# Mutations in a nanobody against Cytophaga arsenate reductase

The target is arsenate reductase from Cytophaga.

Target sequence: MPNITLFGIKNCDTMQKAFHWLDSKHIAYTFHDFKKGNLTQEDVSFWLKDLTIEEVINKKGTTWKKLSEDEKNAVSNENAAIELILKNPSLVKRPLVQMGKKHVVGFNPEQWDILFS

Starting nanobody, numbered sequentially along the chain: DVQLVESGGGSVQAGGSLRLSCAASGKTDNINVMGWFRQAPGKEREGVAAGNAVIDSTYYADSVKGRFTVSLDNAENTVYLQMNSLKPEDTALYYCAATERVSGLYGAPEAYQYWGQGTQVTVSS

Structure prediction before any mutation:
Amino acid sequence: MPNITLFGIKNCDTMQKAFHWLDSKHIAYTFHDFKKGNLTQEDVSFWLKDLTIEEVINKKGTTWKKLSEDEKNAVSNENAAIELILKNPSLVKRPLVQMGKKHVVGFNPEQWDILFS
Amino acid sequence: DVQLVESGGGSVQAGGSLRLSCAASGKTDNINVMGWFRQAPGKEREGVAAGNAVIDSTYYADSVKGRFTVSLDNAENTVYLQMNSLKPEDTALYYCAATERVSGLYGAPEAYQYWGQGTQVTVSS
């Protein structure tokens, strides 16, 4: 089993469900809390080697809706998207799960039963 | 790096109580589990209690359930161990341990990245 890192916000209901699911299966993980302000350019760049910008960014939330049209249009550029994510970590769909070089976005117990088996 | 400093050890009569504390300092941002281990002379280090800051769960060794209580202060990066109804067999060097990696193996020393130097607890008859 590769090292598993979850990125997100601790007090989110979906994150808590994911944590409890992992604990119940005895699957080891590290948690990277966006609210602690420790997300780096290197972290996001690594995600984008496996995921598209559209897979990472939550365009349905209030953080996205509050962005200017210039900011929204700029996310097609990878460097601009990285900068935007670093300034607004709440844009990241959660949980974002890193398993070696592969990533999974969102918590789905049926999918996770297959992925972590 | 992370440094762990224990305090609160000492000598007490059987049936007494002690409270241990352990403060973490340094790069503590991603510490997710803190716990307590103990080692009596000639014995292997064994897990005593631990707390998971990511979910509100605790672990206790069977020998201490109902007598010991672990608690975490996430804002202070501090773990406490309240030890009540102490017995002579609780005599040991008590170590604080911490880790970023949550494995569900709370009583396993190999699951922990960081260790304190220990604080002695002595319980006399």

All structures here are computer models of the target with its binder, and every outcome is a prediction drawn from them rather than a measurement.

1. Mutating the nanobody's Arg101 to Trp, in CDR3, is predicted to be neutral. Arginine rests against target Ala28, whereas tryptophan lies against Met1 and Pro2 at the target's N terminus. The large ring seems to trade one patch of contact for another without net gain, and the starting design remains the incumbent.

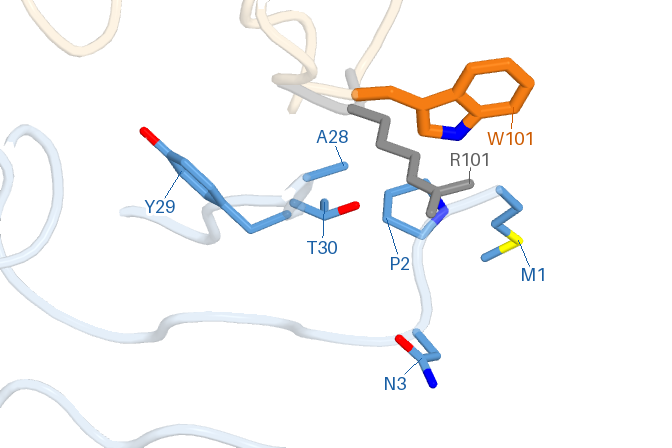
Arg101 to Trp near target Met1, Pro2 and Ala28, with the old side chain in gray, the new one in orange and target residues in blue. These views use one predicted model apiece and draw its polar contacts as dashes; the text goes by what most predictions agree on, which may be fewer bonds.

2. With Ser103 to Met, also in CDR3, the variant scores below the incumbent. The small serine sits against target Ala28. The methionine variant cannot be placed reliably on the target, so there are no new contacts to read, though a longer side chain may be hard to accommodate here.

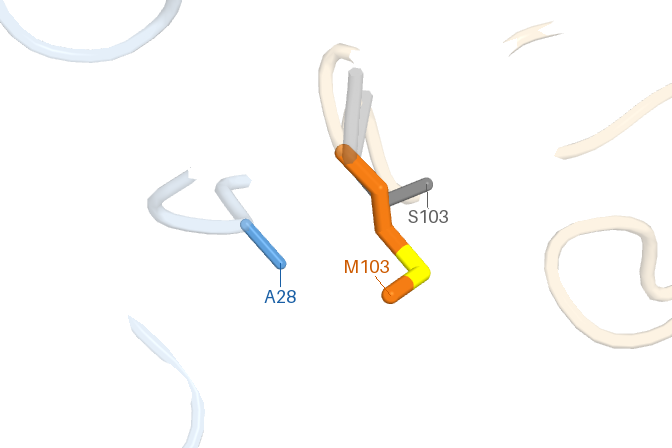
Ser103 to Met beside target Ala28.

3. Ser103 to Trp is expected to give a much weaker binder. Again, serine's contact with target Ala28 gives way to an uncertain binding geometry. Tryptophan is bulkier than methionine and the penalty is greater, which suggests that size matters at this position.

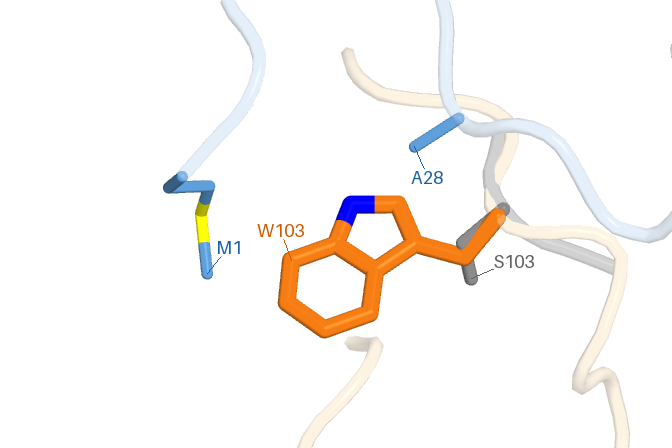
Ser103 to Trp with target Met1 and Ala28.

4. This variant combines Ile55 to Glu in CDR2 with Val102 to Ile in CDR3, and the modelled interface deteriorates sharply. In the incumbent, Ile55 lies against Phe19, His20 and Asp23 of the target, while Val102 touches target Tyr29 and hydrogen bonds to it, backbone to backbone. The variant has no dependable placement. Glutamate could be unwelcome beside an aromatic ring and an acidic residue, or isoleucine could disturb the backbone pairing, but the effects cannot be separated.

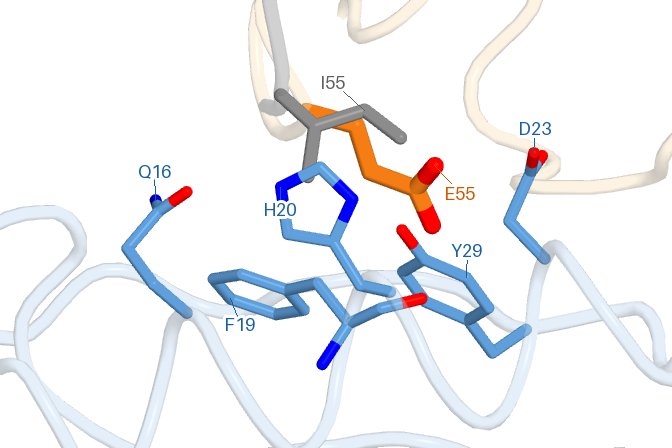
Ile55 to Glu, with the variant laid onto the earlier design's pose, near target Phe19, His20 and Asp23.

5. Arg101 to Gln scores level with the incumbent and is not kept. Glutamine leans on target Ala28 just as arginine does. Since tryptophan is also tolerated, arginine's positive charge appears to contribute little.

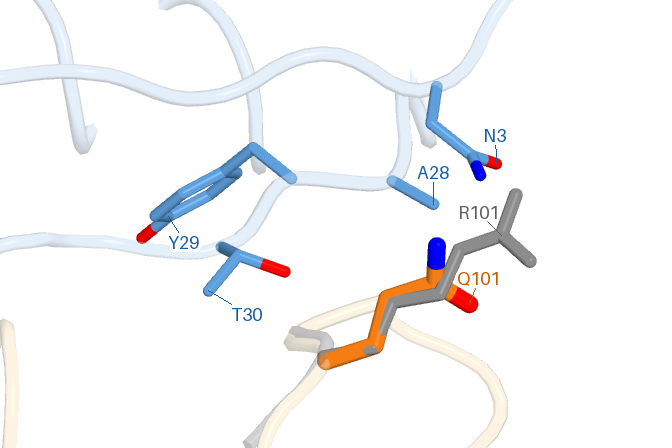
Arg101 to Gln beside target Ala28, Tyr29 and Thr30.

6. Changing Ile55 to Thr leaves predicted binding essentially unchanged, so isoleucine stays. Threonine keeps the contacts with Phe19 and His20 on the target's helix but no longer reaches Asp23. A smaller, more polar side chain with the same β-branching seems sufficient, and the contact with Asp23 looks dispensable.

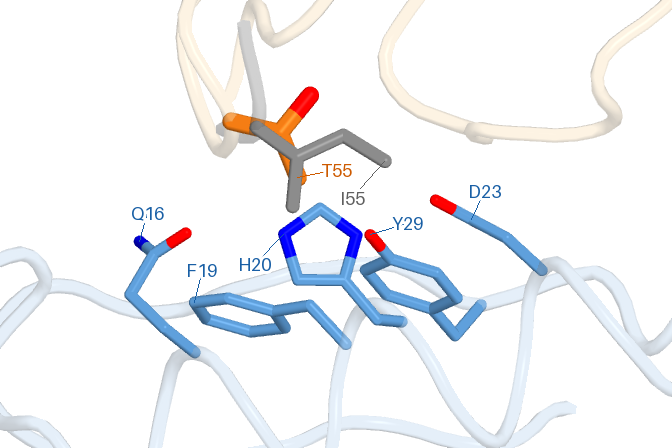
Ile55 to Thr facing target Phe19, His20 and Asp23.

7. The CDR3 mutation Gly104 to Val is predicted to be strongly deleterious. Glycine only grazes target Asp23, yet with valine the model finds no convincing way to seat the nanobody. Glycine fits tight spaces and adopts backbone angles that valine disfavors, so its value may lie in the loop shape it permits.

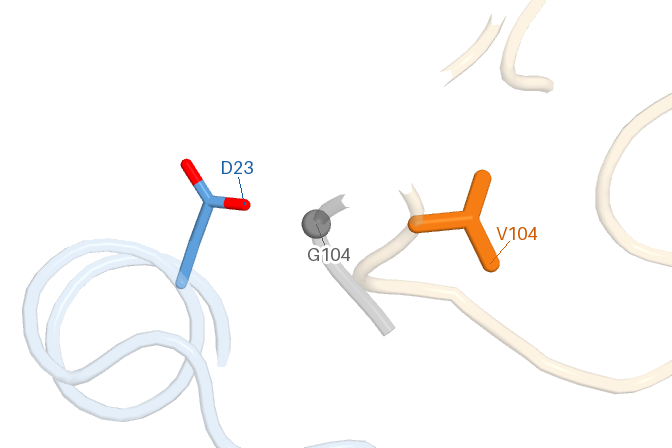
Gly104 to Val near target Asp23.

8. Glu100 to Pro together with Arg101 to Leu, both in CDR3, is expected to make a much stronger binder, and this variant becomes the incumbent. Glutamate only brushes target Tyr29 and Thr30, whereas proline settles against Thr30. Leucine retains arginine's contact with target Ala28 and adds Tyr29. In CDR1, the nanobody's Asn32 gains a hydrogen bond to the backbone of target Phe31. Proline may stiffen the loop while leucine supplies a compact nonpolar surface, but neither mutation can take the credit alone.

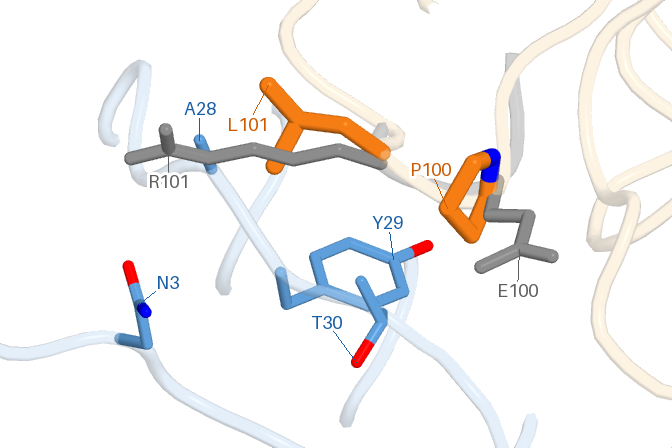
Glu100 to Pro and Arg101 to Leu alongside target Ala28, Tyr29 and Thr30.

9. On this new background, Ser103 to Gln scores below the incumbent. Serine now makes only glancing contact with target Ala28, and glutamine lies more fully against it, so the contacts do not explain the decline. Together with methionine and tryptophan, the result suggests a preference for a small residue and shows that added contact need not help.

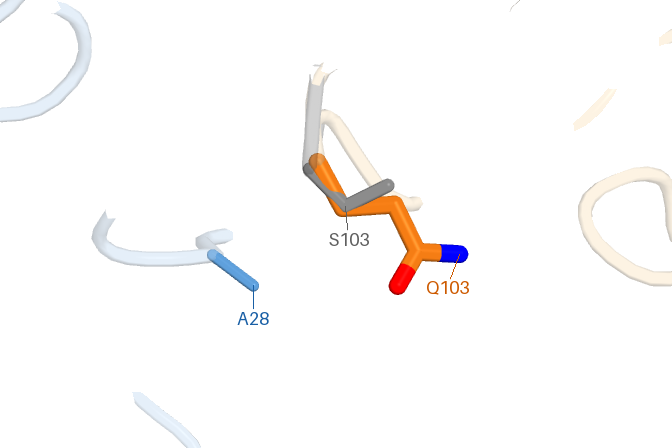
Ser103 to Gln next to target Ala28.

10. With Asp29 to Pro in CDR1, the modelled interface improves, and the variant takes over as the incumbent. Aspartate at this stage only skims target Lys36 and Asn38, and proline makes no persistent contact at all. The gains appear elsewhere in the nanobody: Asn30 comes to rest against target His32, and framework Asn74 hydrogen bonds to target Lys36. Proline restricts the backbone, so it plausibly acts by positioning the surrounding residues.

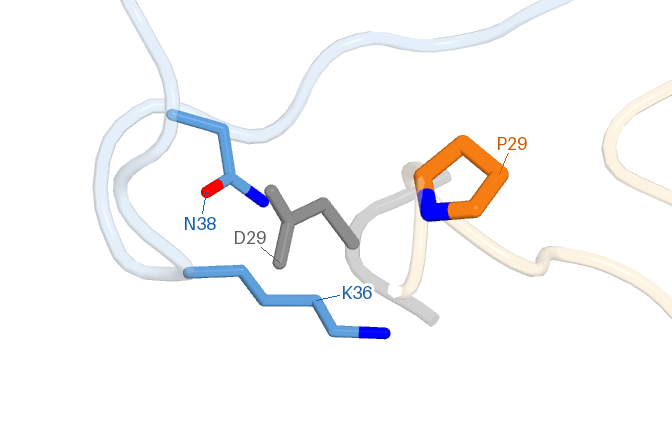
Asp29 to Pro near target Lys36 and Asn38.

11. Pairing Asn30 to Asp with Ile31 to Gln, both in CDR1, is expected to give a far weaker binder. Asn30 touches target His32 and hydrogen bonds to the backbone of Asp33, while aspartate has neither interaction and lies against target Lys36 instead. Ile31 hydrogen bonds through its backbone to that lysine, but glutamine has no lasting contact. Aspartate lacks asparagine's side-chain hydrogen bond donor, which may matter, although either mutation could have shifted the loop.

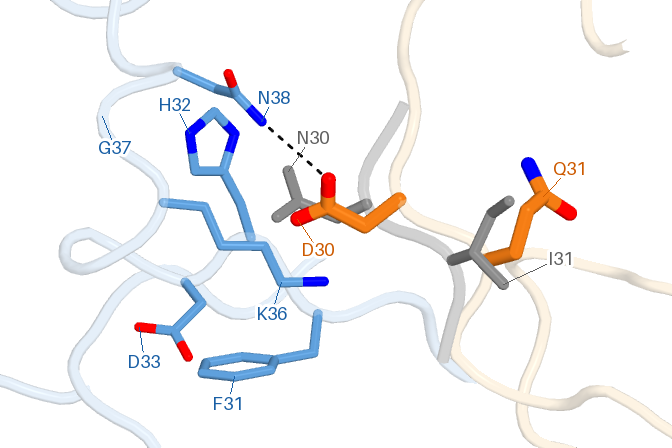
Asn30 to Asp and Ile31 to Gln near target His32, Asp33 and Lys36.

12. A variant carrying Asn30 to Leu in CDR1 and Val54 to Ile in CDR2 scores far below the incumbent. Leucine gives up asparagine's interactions with target His32 and Asp33 and finds no stable replacement. Isoleucine preserves valine's backbone hydrogen bond to target Gln16 and its contacts with Phe19, Tyr29 and Phe31. Nearby, the nanobody's Ile55 picks up target Asp23, but its Asp56 loses a salt bridge to target Lys10. The lost polar interactions are a likely cause, though the extra bulk at position 54 may share the blame.

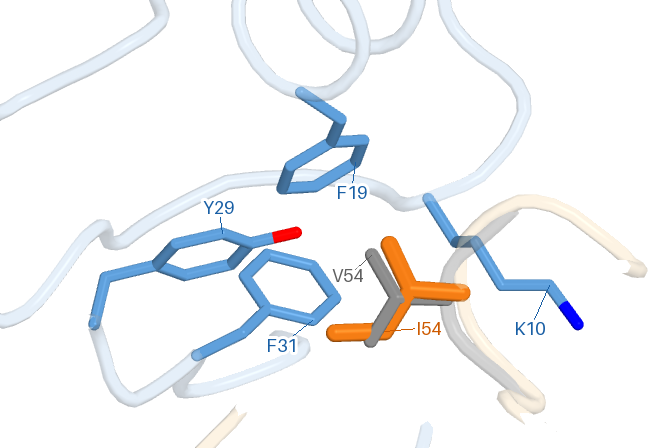
Val54 to Ile among target Phe19, Tyr29 and Phe31, with Lys10 also shown.

13. Leu101 to Trp is predicted to be deleterious. Leucine covers target Ala28 and Tyr29, whereas tryptophan again turns to Met1 and Pro2. Tryptophan matches arginine in the starting design but falls short of leucine when Pro100 is present. This suggests that covering Ala28 and Tyr29 together is worth more than reaching the target's N terminus.

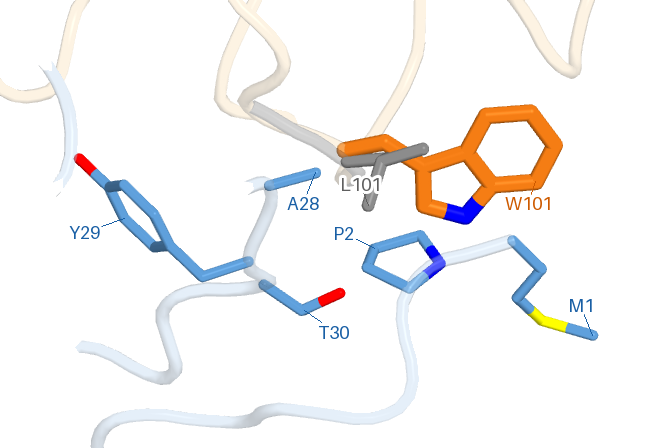
Leu101 to Trp with target Met1, Pro2, Ala28 and Tyr29.

14. When Val54 to Phe is combined with Val102 to Ile, the modelled interface deteriorates badly. The two valines approach target Tyr29 from different loops, with Val54 also touching Phe19 and Phe31, and the variant yields no trustworthy binding geometry. Enlarging both may crowd this aromatic patch. Ile102 is also present in the poorly scoring variant with Glu55, which makes it a suspect, but it is never tested alone.

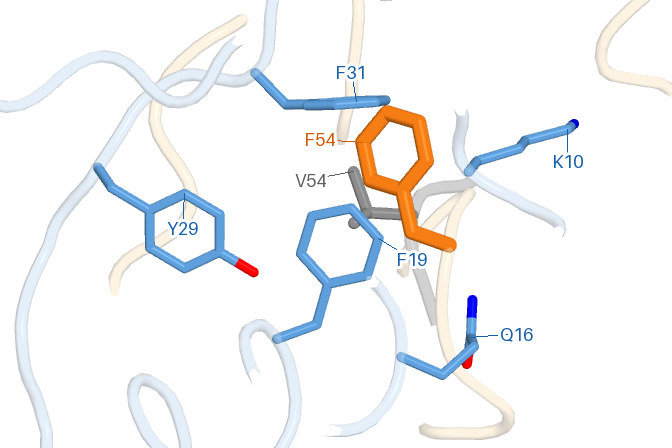
Val54 to Phe among target Phe19, Tyr29 and Phe31.

15. Asn32 to Tyr in CDR1, along with Ile55 to His in CDR2, is predicted to be highly deleterious. Tyrosine lies against target Phe31 and Lys36 but forfeits asparagine's hydrogen bond to the Phe31 backbone. Histidine keeps isoleucine's contacts with target Phe19 and His20 and adds Asp23. Elsewhere, the nanobody's Asn30 leaves target His32, Val54 leaves target Tyr29, and Asp56 loses its salt bridge to target Lys10. Such scattered losses suggest that one or both rings push the nanobody out of position.

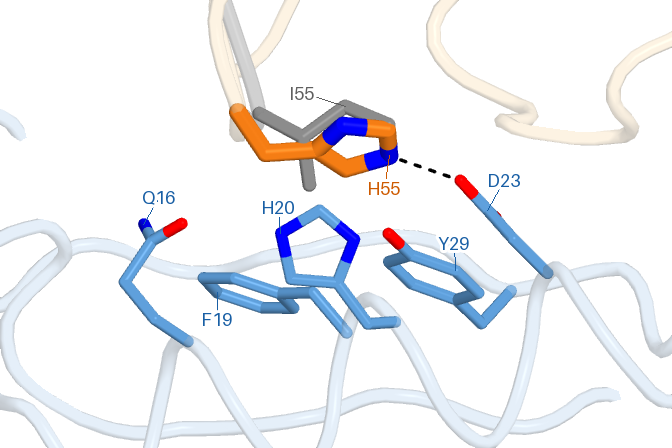
Ile55 to His facing target Phe19, His20 and Asp23.

16. The CDR3 pair Pro100 to Phe and Leu101 to Ile is expected to make a weaker binder. Despite its size, phenylalanine only brushes target Tyr29, Thr30 and Phe31, as proline does in the incumbent. Isoleucine leaves target Ala28 and Tyr29 for Met1 and Pro2. The nanobody's Asn30 exchanges its contact with target His32 for a hydrogen bond to Asn38, and framework Asn77 loses its hydrogen bond to target Lys36. The move at position 101 resembles that of tryptophan, but the loss of proline's rigidity could also contribute.

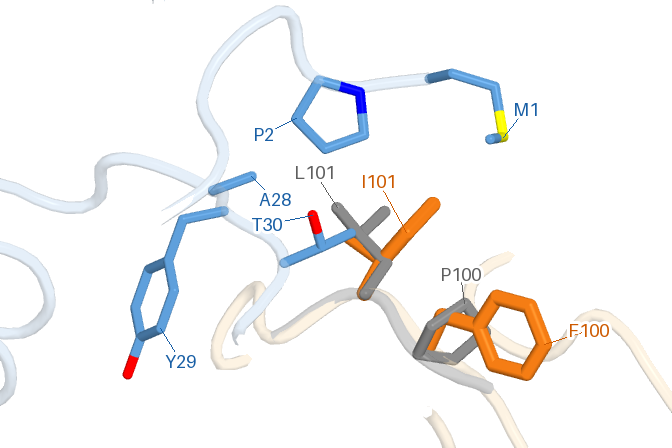
Pro100 to Phe and Leu101 to Ile near target Met1, Pro2, Ala28, Tyr29 and Thr30.

The best design overall carries Asp29 to Pro, Glu100 to Pro and Arg101 to Leu. It is expected to be a much stronger binder than the starting nanobody, although confidence in its modelled interface is only moderate.

Final sequence: DVQLVESGGGSVQAGGSLRLSCAASGKTPNINVMGWFRQAPGKEREGVAAGNAVIDSTYYADSVKGRFTVSLDNAENTVYLQMNSLKPEDTALYYCAATPLVSGLYGAPEAYQYWGQGTQVTVSS

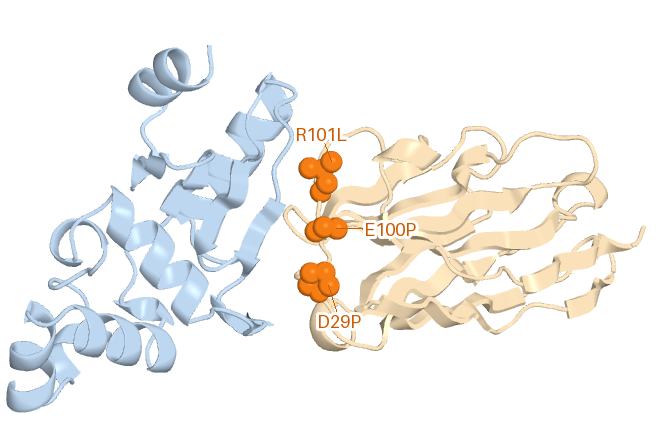
The whole final complex, with the target in pale blue, the nanobody in pale orange and the side chains that differ from the start as orange spheres.

Against this target, the predictions favor compact nonpolar side chains around its Phe19, Ala28, Tyr29 and Phe31. In the nanobody, Val54 sits among the aromatic rings, Leu101 covers Ala28 and Tyr29, and Val102 pairs with the Tyr29 backbone. Position 55, against the target's Phe19 and His20, accepts either isoleucine or threonine. Proline is favored at position 29 and, in company with Leu101, at position 100, probably for the shape it gives each loop.

The predictions also favor preserving the surrounding polar interactions. The nanobody's Asn30 and Asn32 hydrogen bond to the backbone of target Asp33 and Phe31, respectively. The Ile31 backbone and framework Asn74 and Asn77 engage target Lys36, the Ala53 backbone and acidic Asp56 engage target Lys10, and the Val54 backbone bonds to target Gln16.

The models argue against enlarging the nanobody's Ser103 or Gly104, and against trading Leu101 for a residue that turns toward the target's N terminus. Replacing Asn30 or Asn32, enlarging Val54 or Val102, and putting glutamate or histidine at position 55 also look unfavorable, though that evidence comes only from paired mutations.